# An antibody at the surface of SdhE

SdhE, here from *Candidatus* Endolissoclinum faulkneri, is a small assembly factor that helps attach the cofactor FAD to succinate dehydrogenase.

The target sequence: MTKALEARKKQLRYRSTHTGSKDTELILGQFANKHLESLGESDLDKYEHLLNIEHNLLYRLITNKKIPDKELDTSVLQMLRMLTLNCIK

The starting antibody Fv: VH: EVQLVESGGDLVKPGGSLKLSCAASGFNFKYFGMSWVRQTPDKRLEWVATISSSGSYIYYPDTVKGRFTISRDNAKNTLYLQMSSLKSEDTAMYYCTRLLESGYSRGGVFEYWGQGTSVTVSS VL: NIMMTQSPSSLAVSAGEKVTMNCKSSQSLFDSKDGENNLAWYQQKPGQSPKLLIYWASTRYSGVPDRFTGSGSGTDFTLTISSVQTEDLAVYYCHQYLPNSPSTFGGGTKLEIK

The two are predicted to dock like this:
């Protein structure tokens, strides 16, 4: 694992727990704990893109309240959606 | 921090051509849809063009279709607007905008706006 | 094209007052596929570019103060500022973004602070 890849994962882990929205932080934090270290670069790109999405839209995407467009319809989103089914009471 | 910086605005004569650029930084440019929106001297806002994240979907209103071409270079994080057959009605401040999503439909919310570049079409 | 009509064209109030401005569309902005009214509000302060305030008619964009509230549905929409601050001096624009229609904007409402 390259030095740059390790730094990227550290940054993404921090962003996962510091989104500014408690609802997204809960789900994204759990995702980072379970999956972030095992993601390849392509899946890290997709996860980072999701972290760049505005909070209200992101929450709708990960809770299955919004149909994702082409760039968002990814395995990473599906992993988040499965995690949400187990997290949300 | 998301930044969008437009350039290339100028004074041109009717029938002339001009190419605008927008340099993007602070986000994964290749995943977001992009648009141009213009503000005319009377302060009206008009949507001008939208391009999807990959560049595969492109939309124009009838007022510019056939005269303007939106394009992007995802390797350079740059959005372009090639304008030709310019008319006095095209006089406006041209804003580069990033959509909330990937731009695979005609509609979209303009999340981030650049500072704009001024185009004047006058004899 | 969907026509967007804003009223009033301008108004002036004292800081701390409540203001309400309206936006009407010539067609319903409800999109059954996403279950939302596809209406956004933008704020443009003097000498600045527009900034997103609200989308989906009532969803406050991240970082926008609580005093800004969007409401309405179908063809009739309202932006309310519950206690106007001096920094709220701006022109406010509504925008429809239905997926199958060219995006269009209202003519704007200019808010002045005494």
């Amino acid at each position: 694992m390259t030095k740059a890849l390790e730094a990227r994962k550290k940054q993404l882990r921090y962003r996962s727990t510091h989104t500014g929205s408690k609802d997204t932080e809960l789900i994204l934090g759990q995702f980072a704990n379970k999956h972030l270290e095992s993601l390849g670069e392509s899946d890290l790109d997709k996860y980072e893109h999701l972290l760049n999405i505005e909070h209200n839209l992101l929450y709708r995407l990960i809770t299955n309240k919004k149909i994702p467009d082409k760039e968002l319809d990814t395995s990473v989103l599906q992993m988040l959606r499965m995690l949400t089914l187990n997290c949300i009471k | 921090e998301v930044q969008l910086v437009e350039s290339g605005g100028d004074l041109v004569k009717p029938g002339g051509s001009l190419k605008l650029s927008c340099a993007a930084s602070g986000f994964n440019f290749k995943y977001f849809g992009m648009s141009w929106v213009r503000q005319t001297p009377d302060k009206r806002l008009e949507w001008v063009a939208t391009i999807s994240s990959s560049g595969s979907y492109i939309y124009y209103p009838d007022t510019v279709k056939g005269r303007f071409t939106i394009s992007r270079d995802n390797a350079k994080n740059t959005l372009y607007l090639q304008m030709s057959s310019l008319k006095s009605e095209d006089t406006a401040m041209y804003y580069c905008t990033r959509l909330l999503e990937s731009g695979y439909s005609r509609g979209g919310v303009f999340e981030y706006w650049g500072q704009g570049t001024s185009v004047t079409v006058s004899s | 094209n969907i026509m967007m009509t804003q009223s009033p064209s301008s108004l002036a109030v004292s800081a701390g007052e409540k203001v309400t401005m309206n936006c009407k569309s010539s067609q319903s902005l409800f999109d059954s596929k996403d279950g939302e009214n596809n209406l956004a509000w933008y704020q443009q302060k003097p000498g600045q570019s527009p900034k997103l305030l609200i989308y989906w008619a009532s969803t406050r964009y991240s970082g926008v103060p609580d005093r800004f509230t969007g409401s309405g549905s179908g063809t009739d929409f309202t932006l309310t500022i519950s206690s106007v601050q001096t920094e709220d001096l701006a022109v406010y624009y509504c925008h429809q973004y239905l997926p199958n229609s060219p995006s269009t904007f209202g003519g704007g409402t200019k808010l002045e602070i005494k």

The site runs from His49 to Arg60, across helical surface and a short loop, and continues from Lys66 to Glu71. Antibody residues carry H: or L: for heavy or light chain, numbered sequentially along each, and target residues have no prefix. All structures and effects here come from computation, with no experiment behind them. Each mutant is built on, and compared with, the best design so far, called the template.

## Around Glu54 and the His49 helix

What happens with proline in place of H:Ser54 and phenylalanine in place of L:Tyr55? Computed binding goes up, and this mutant becomes the template. The proline, in CDR-H2, only grazes Glu71, as the serine did, while neighboring H:Ser53 loses its hydrogen bond there. At framework position L:55, removing the hydroxyl costs hydrogen bonds to Glu54 and the Leu57 backbone, but the ring still rests against Glu54. Those bonds seem dispensable, though neither change can be credited alone.

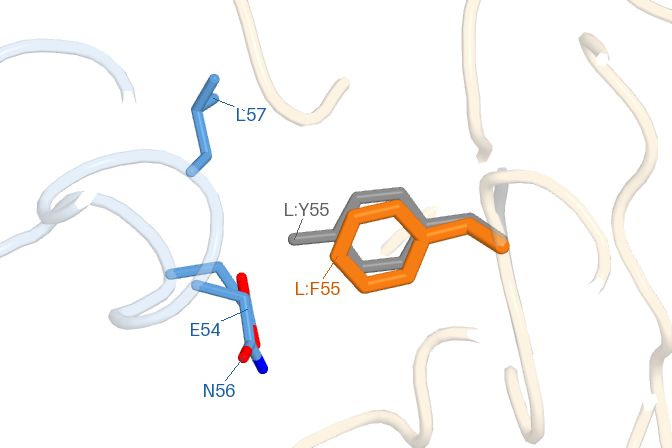
Phenylalanine in place of L:Tyr55 near Glu54, Asn56 and Leu57, with the old side chain gray, the new one orange and target residues blue. The close-ups each come from a single predicted structure, whose polar contacts are dashed; the text counts only contacts that most of the models share.

How about asparagine in place of H:Ser53, serine in place of L:Glu36 and lysine in place of L:Thr59? Computed binding drops sharply, and the complex cannot be modelled reliably. In the template, H:Ser53 scarcely reaches Glu71, L:Thr59 lies against Asn56, and L:Glu36 of CDR-L1 forms a salt bridge with Arg60. Serine is too short and uncharged to keep that bridge, which may be part of the cost.

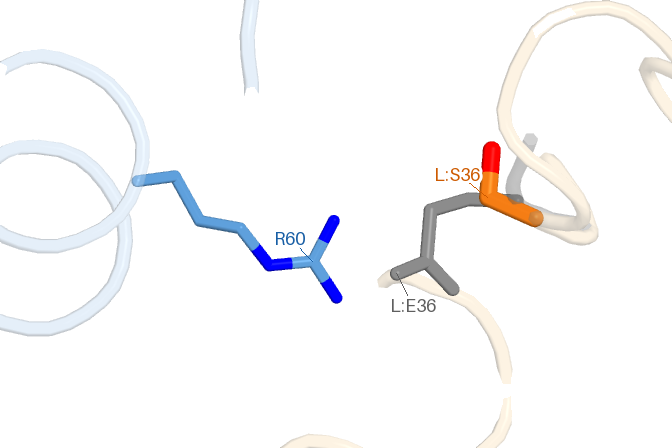
Serine in place of L:Glu36 beside Arg60, overlaid on the template's pose.

What does tryptophan in place of H:Phe32 do? It raises computed binding and is carried forward. The template's phenylalanine, in CDR-H1, covers His49 and Asn52, and the larger indole ring reaches Ile53 as well. Burying more of this helix face, including a hydrophobic side chain, is the likely benefit.

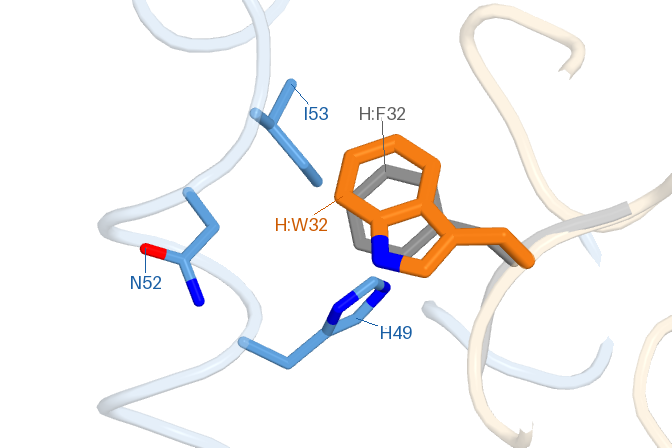
Tryptophan in place of H:Phe32, with His49, Asn52 and Ile53.

And glutamate in place of both H:Leu100 and L:Tyr61, with methionine in place of L:Glu36? Computed binding falls a long way, leaving no trustworthy pose. H:Leu100 of CDR-H3 and L:Tyr61 of CDR-L2 both sit against Glu54 in the template, so two new carboxylates would probably repel it. Methionine also gives up the charge that pairs with Arg60.

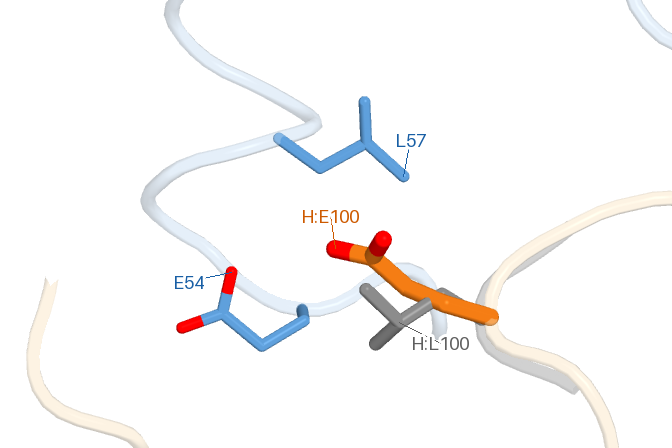
Glutamate in place of H:Leu100 near Glu54 and Leu57, overlaid on the template's pose.

## The heavy-chain loops and their neighbors

What comes of phenylalanine in place of H:Tyr31 and glutamate in place of both H:Tyr104 and H:Arg106? Up goes computed binding, and all three changes enter the template. The ring at H:31 keeps His49 and trades Glu71 for Asp45. In CDR-H3, H:Tyr104 lay along Asp69, Lys70 and Glu71, hydrogen-bonding to Glu71. The glutamate still lies against Asp69 and Lys70 and now hydrogen-bonds to the backbone of Lys70 and Glu71, which may offset the like charges of Asp69 and Glu71 nearby.

Position H:106 has no steady contact before or after. Meanwhile H:Glu101 and H:Ser102 settle against Asp69, though the serine loses one hydrogen bond to it. Which change matters most is unresolved.

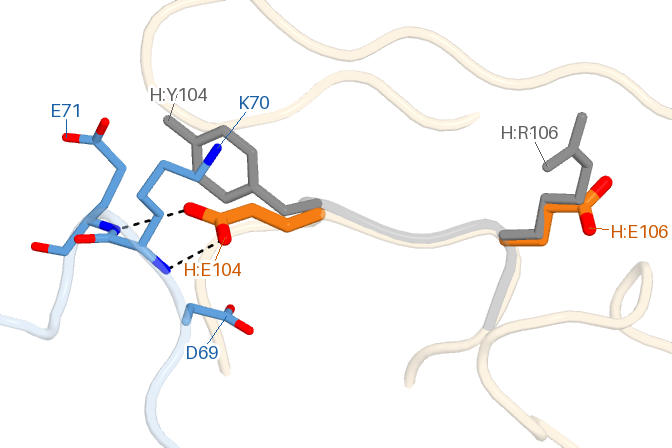
Glutamate in place of H:Tyr104 and H:Arg106, with Asp69, Lys70 and Glu71.

What about serine in place of H:Trp32 and tryptophan in place of L:Phe55? Computed binding goes down steeply. Serine just brushes His49, leaving Asn52 and Ile53 uncovered. The new tryptophan touches Leu57 as well as Glu54, but the antibody shifts and L:Trp56 loses Asn56. Losing the ring at H:32 is a plausible cause, although crowding at L:55 could contribute.

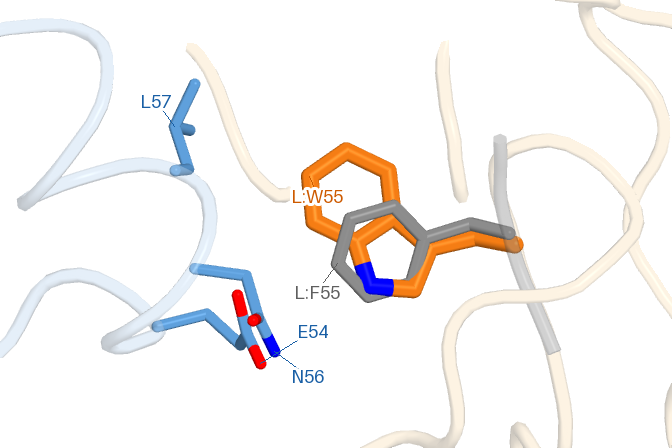
Tryptophan in place of L:Phe55, with Glu54, Asn56 and Leu57.

How does arginine in place of H:Ser102 fare? This single change lowers computed binding greatly. The serine nestles against Asp69 and Glu71, its backbone hydrogen-bonded to Asp69. Arginine makes only glancing contact with Asp69, and H:Glu101 also stops packing there, while H:Phe31 picks up Lys46. Despite the acidic surroundings, a small side chain appears to matter more than an opposite charge.

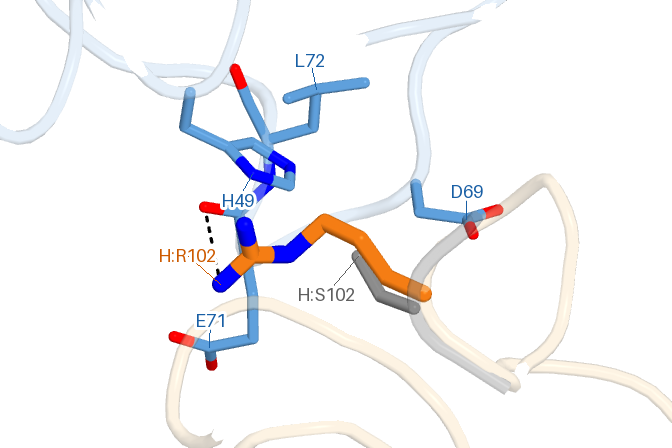
Arginine in place of H:Ser102, with His49, Asp69, Glu71 and Leu72.

What follows from arginine in place of H:Leu100 and asparagine in place of L:Asp34? Computed binding plunges, and no dependable pose emerges. In the template, the leucine leans on Glu54, while L:Asp34 of CDR-L1 touches Lys66 and makes a backbone hydrogen bond with Arg60. Arginine could in principle pair with Glu54, but may not fit the leucine's space. Asparagine also removes a negative charge beside two basic residues.

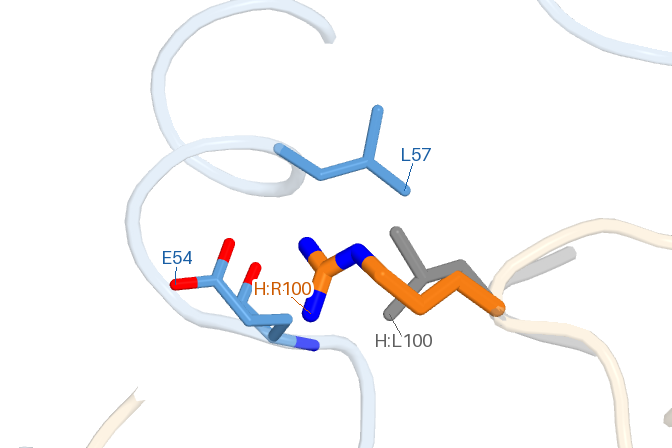
Arginine in place of H:Leu100 near Glu54 and Leu57, overlaid on the template's pose.

What if leucine goes in place of H:Phe31, phenylalanine in place of H:Leu100 and tyrosine in place of L:Arg60? The result is far lower computed binding, with the placement uncertain. Leucine removes the flat ring that lay on Asp45 and His49, and phenylalanine brings a bulkier, stiffer group to the spot beside Glu54. L:Arg60, in CDR-L2, hardly meets Asn56 in the template. Shape may be the problem, but the changes cannot be separated.

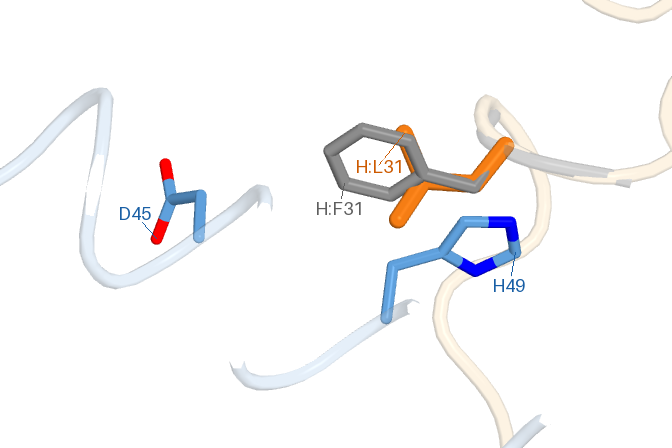
Leucine in place of H:Phe31 near Asp45 and His49, overlaid on the template's pose.

What is the effect of tryptophan in place of H:Tyr57 together with arginine in place of H:Ser102? Computed binding goes down heavily. The CDR-H2 tyrosine skims Lys70, whereas tryptophan finds no steady partner. Arginine keeps the backbone hydrogen bond to Asp69 this time, and H:Gly103 adds one. Yet it loses the serine's close fit against Asp69 and Glu71 and comes near the like charge of Lys66. Given its effect alone, arginine is the likelier cause.

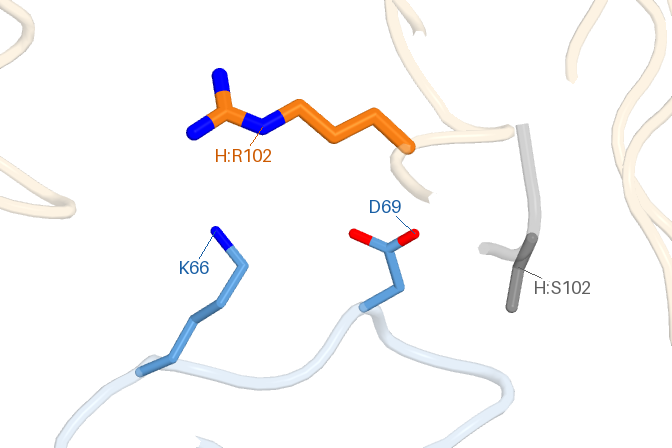
Arginine in place of H:Ser102 near Lys66 and Asp69, with the template antibody overlaid on the mutant's pose.

And phenylalanine in place of H:Tyr57, on its own? Computed binding stays about level, so the template keeps its tyrosine. The ring now rests on Lys70 instead of skimming it, but this peripheral contact seems to add little, and the hydroxyl seems equally unimportant.

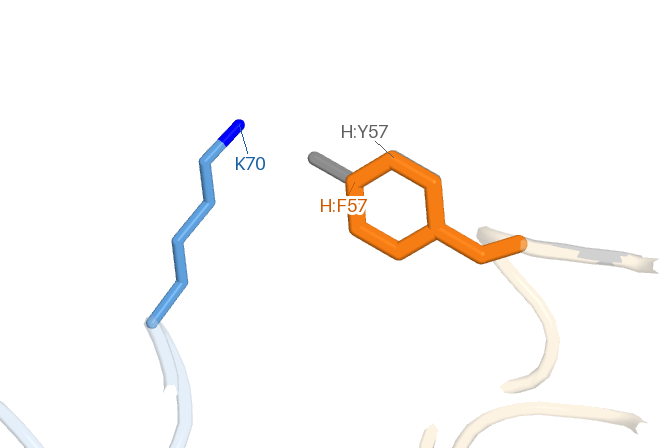
Phenylalanine in place of H:Tyr57, beside Lys70.

What do leucine in place of H:Phe31 and glutamate in place of both H:Ser102 and L:Asp34 bring? They bring a large fall in computed binding and no credible pose. Glutamate at H:102 would put bulk and negative charge where serine fits against Asp69 and Glu71. The ring over His49 is gone too, and L:34 keeps its charge but grows longer beside Lys66. Any of these could contribute.

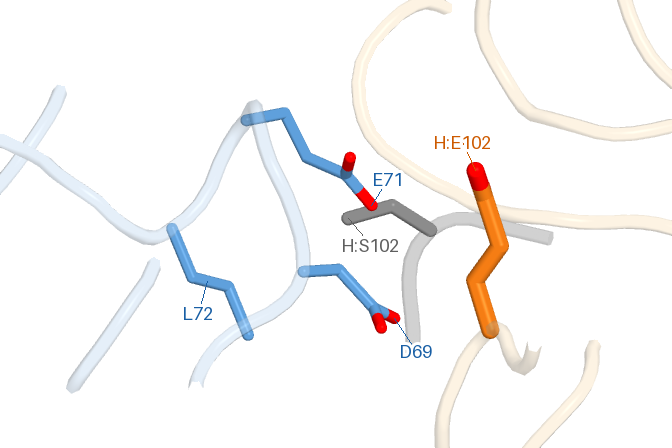
Glutamate in place of H:Ser102, with Asp69, Glu71 and Leu72.

## The light-chain loops and the edges of the site

How do proline in place of H:Phe31 and aspartate in place of L:Lys33 turn out? Computed binding sinks a long way, and the pose is left in doubt. Proline lacks the aromatic face that met Asp45 and His49, and may bend CDR-H1. In CDR-L1, the lysine lies against Ile67, a hydrophobic partner that a short, charged aspartate would probably suit less well.

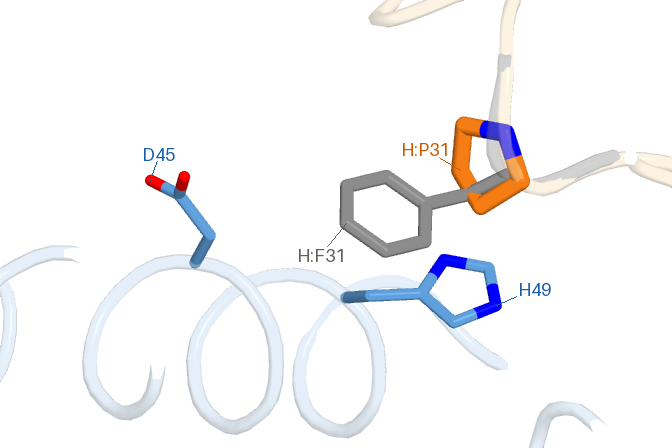
Proline in place of H:Phe31 near Asp45 and His49, overlaid on the template's pose.

What about asparagine in place of H:Glu104 and tryptophan in place of L:Lys33? Computed binding goes down, though less dramatically. Tryptophan keeps the contact with Ile67. The shorter asparagine touches only Asp69, giving up the backbone hydrogen bonds to Lys70 and Glu71. H:Glu101 and H:Ser102 stop packing against Asp69, although the serine regains a hydrogen bond. Glutamate's reach may be worth more than relief from charge repulsion, but the tryptophan could share responsibility.

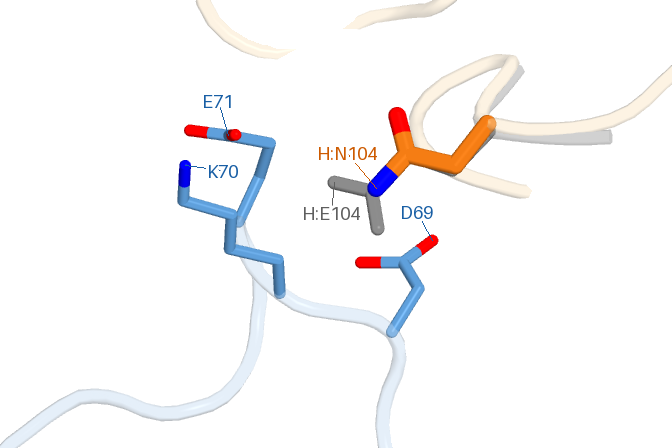
Asparagine in place of H:Glu104, with Asp69, Lys70 and Glu71.

What happens with valine in place of L:Phe55 and leucine in place of both L:Trp56 and L:Thr59? There is a steep decline in computed binding, with no reliable model of the complex. In the template, L:Phe55 meets Glu54, L:Trp56 of CDR-L2 spans Asn56, Leu57 and Arg60, and L:Thr59 adjoins Asn56. Smaller aliphatic groups probably cannot replace the two rings, and leucine at L:59 removes a hydroxyl beside a polar residue.

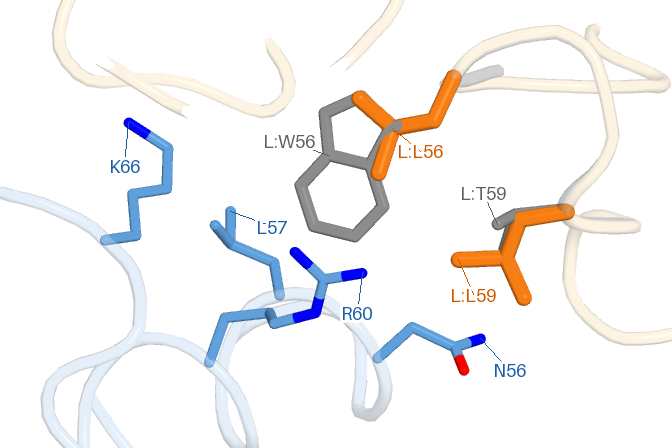
Leucine in place of L:Trp56 and L:Thr59 near Asn56, Leu57, Arg60 and Lys66, overlaid on the template's pose.

And leucine in place of H:Phe31, asparagine in place of H:Ser53 and glutamate in place of L:Arg60? Computed binding is much reduced, and the antibody has no convincing placement. H:Ser53 and L:Arg60 only fringe Glu71 and Asn56 in the template, so their contacts explain little. Losing the ring over His49 is a recurring suspect, though never tested alone.

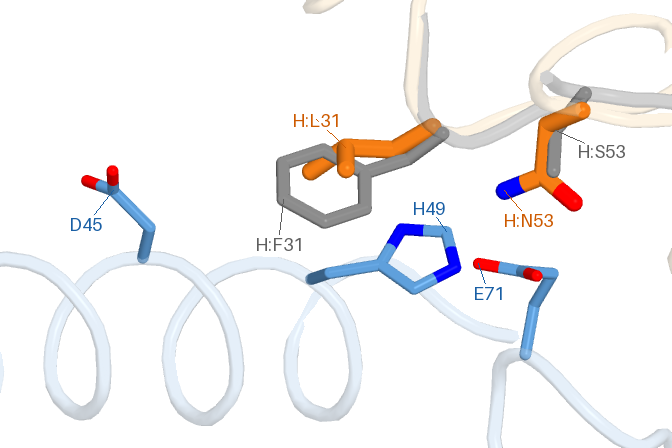
Leucine in place of H:Phe31 and asparagine in place of H:Ser53 near Asp45, His49 and Glu71, overlaid on the template's pose.

## The whole interface

The best design carries H:Phe31, H:Trp32, H:Pro54, H:Glu104, H:Glu106 and L:Phe55. Its computed binding is far above that of the starting antibody, and its interface is predicted with confidence.

Its sequence: VH: EVQLVESGGDLVKPGGSLKLSCAASGFNFKFWGMSWVRQTPDKRLEWVATISSPGSYIYYPDTVKGRFTISRDNAKNTLYLQMSSLKSEDTAMYYCTRLLESGESEGGVFEYWGQGTSVTVSS VL: NIMMTQSPSSLAVSAGEKVTMNCKSSQSLFDSKDGENNLAWYQQKPGQSPKLLIFWASTRYSGVPDRFTGSGSGTDFTLTISSVQTEDLAVYYCHQYLPNSPSTFGGGTKLEIK

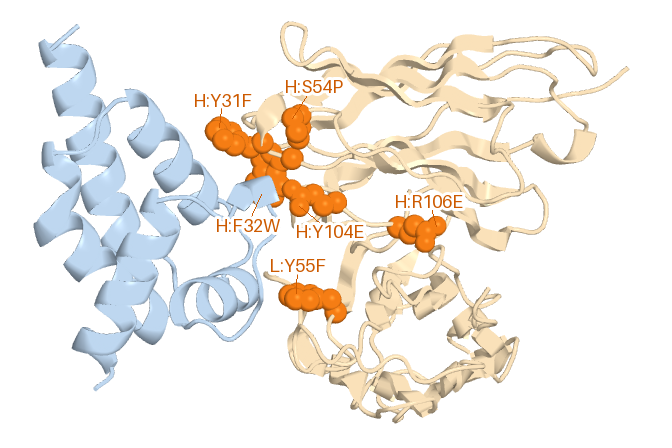
The final complex, with the target pale blue, the antibody pale orange and side chains that differ from the start as orange spheres.

The predictions favor aromatic cover on the His49 helix, with phenylalanine at H:31 and tryptophan at H:32. Along the loop leading to Glu71, they favor a small serine at H:102 and a side chain at H:104, here glutamate, that reaches the target's backbone. The effects at H:32 and H:102 are the clearest, since single changes isolate them.

Elsewhere, with evidence only from combined changes, the favored design surrounds Glu54 with uncharged H:Leu100, L:Phe55 and L:Tyr61, and lays L:Trp56 across Asn56, Leu57 and Arg60. It also keeps salt bridges from L:Glu36 to Arg60 and from H:Glu101 to Lys66, the latter never varied. The predictions argue against stripping out the central rings, putting long charged side chains at H:100 or H:102, or choosing a residue for its opposite charge without regard to fit.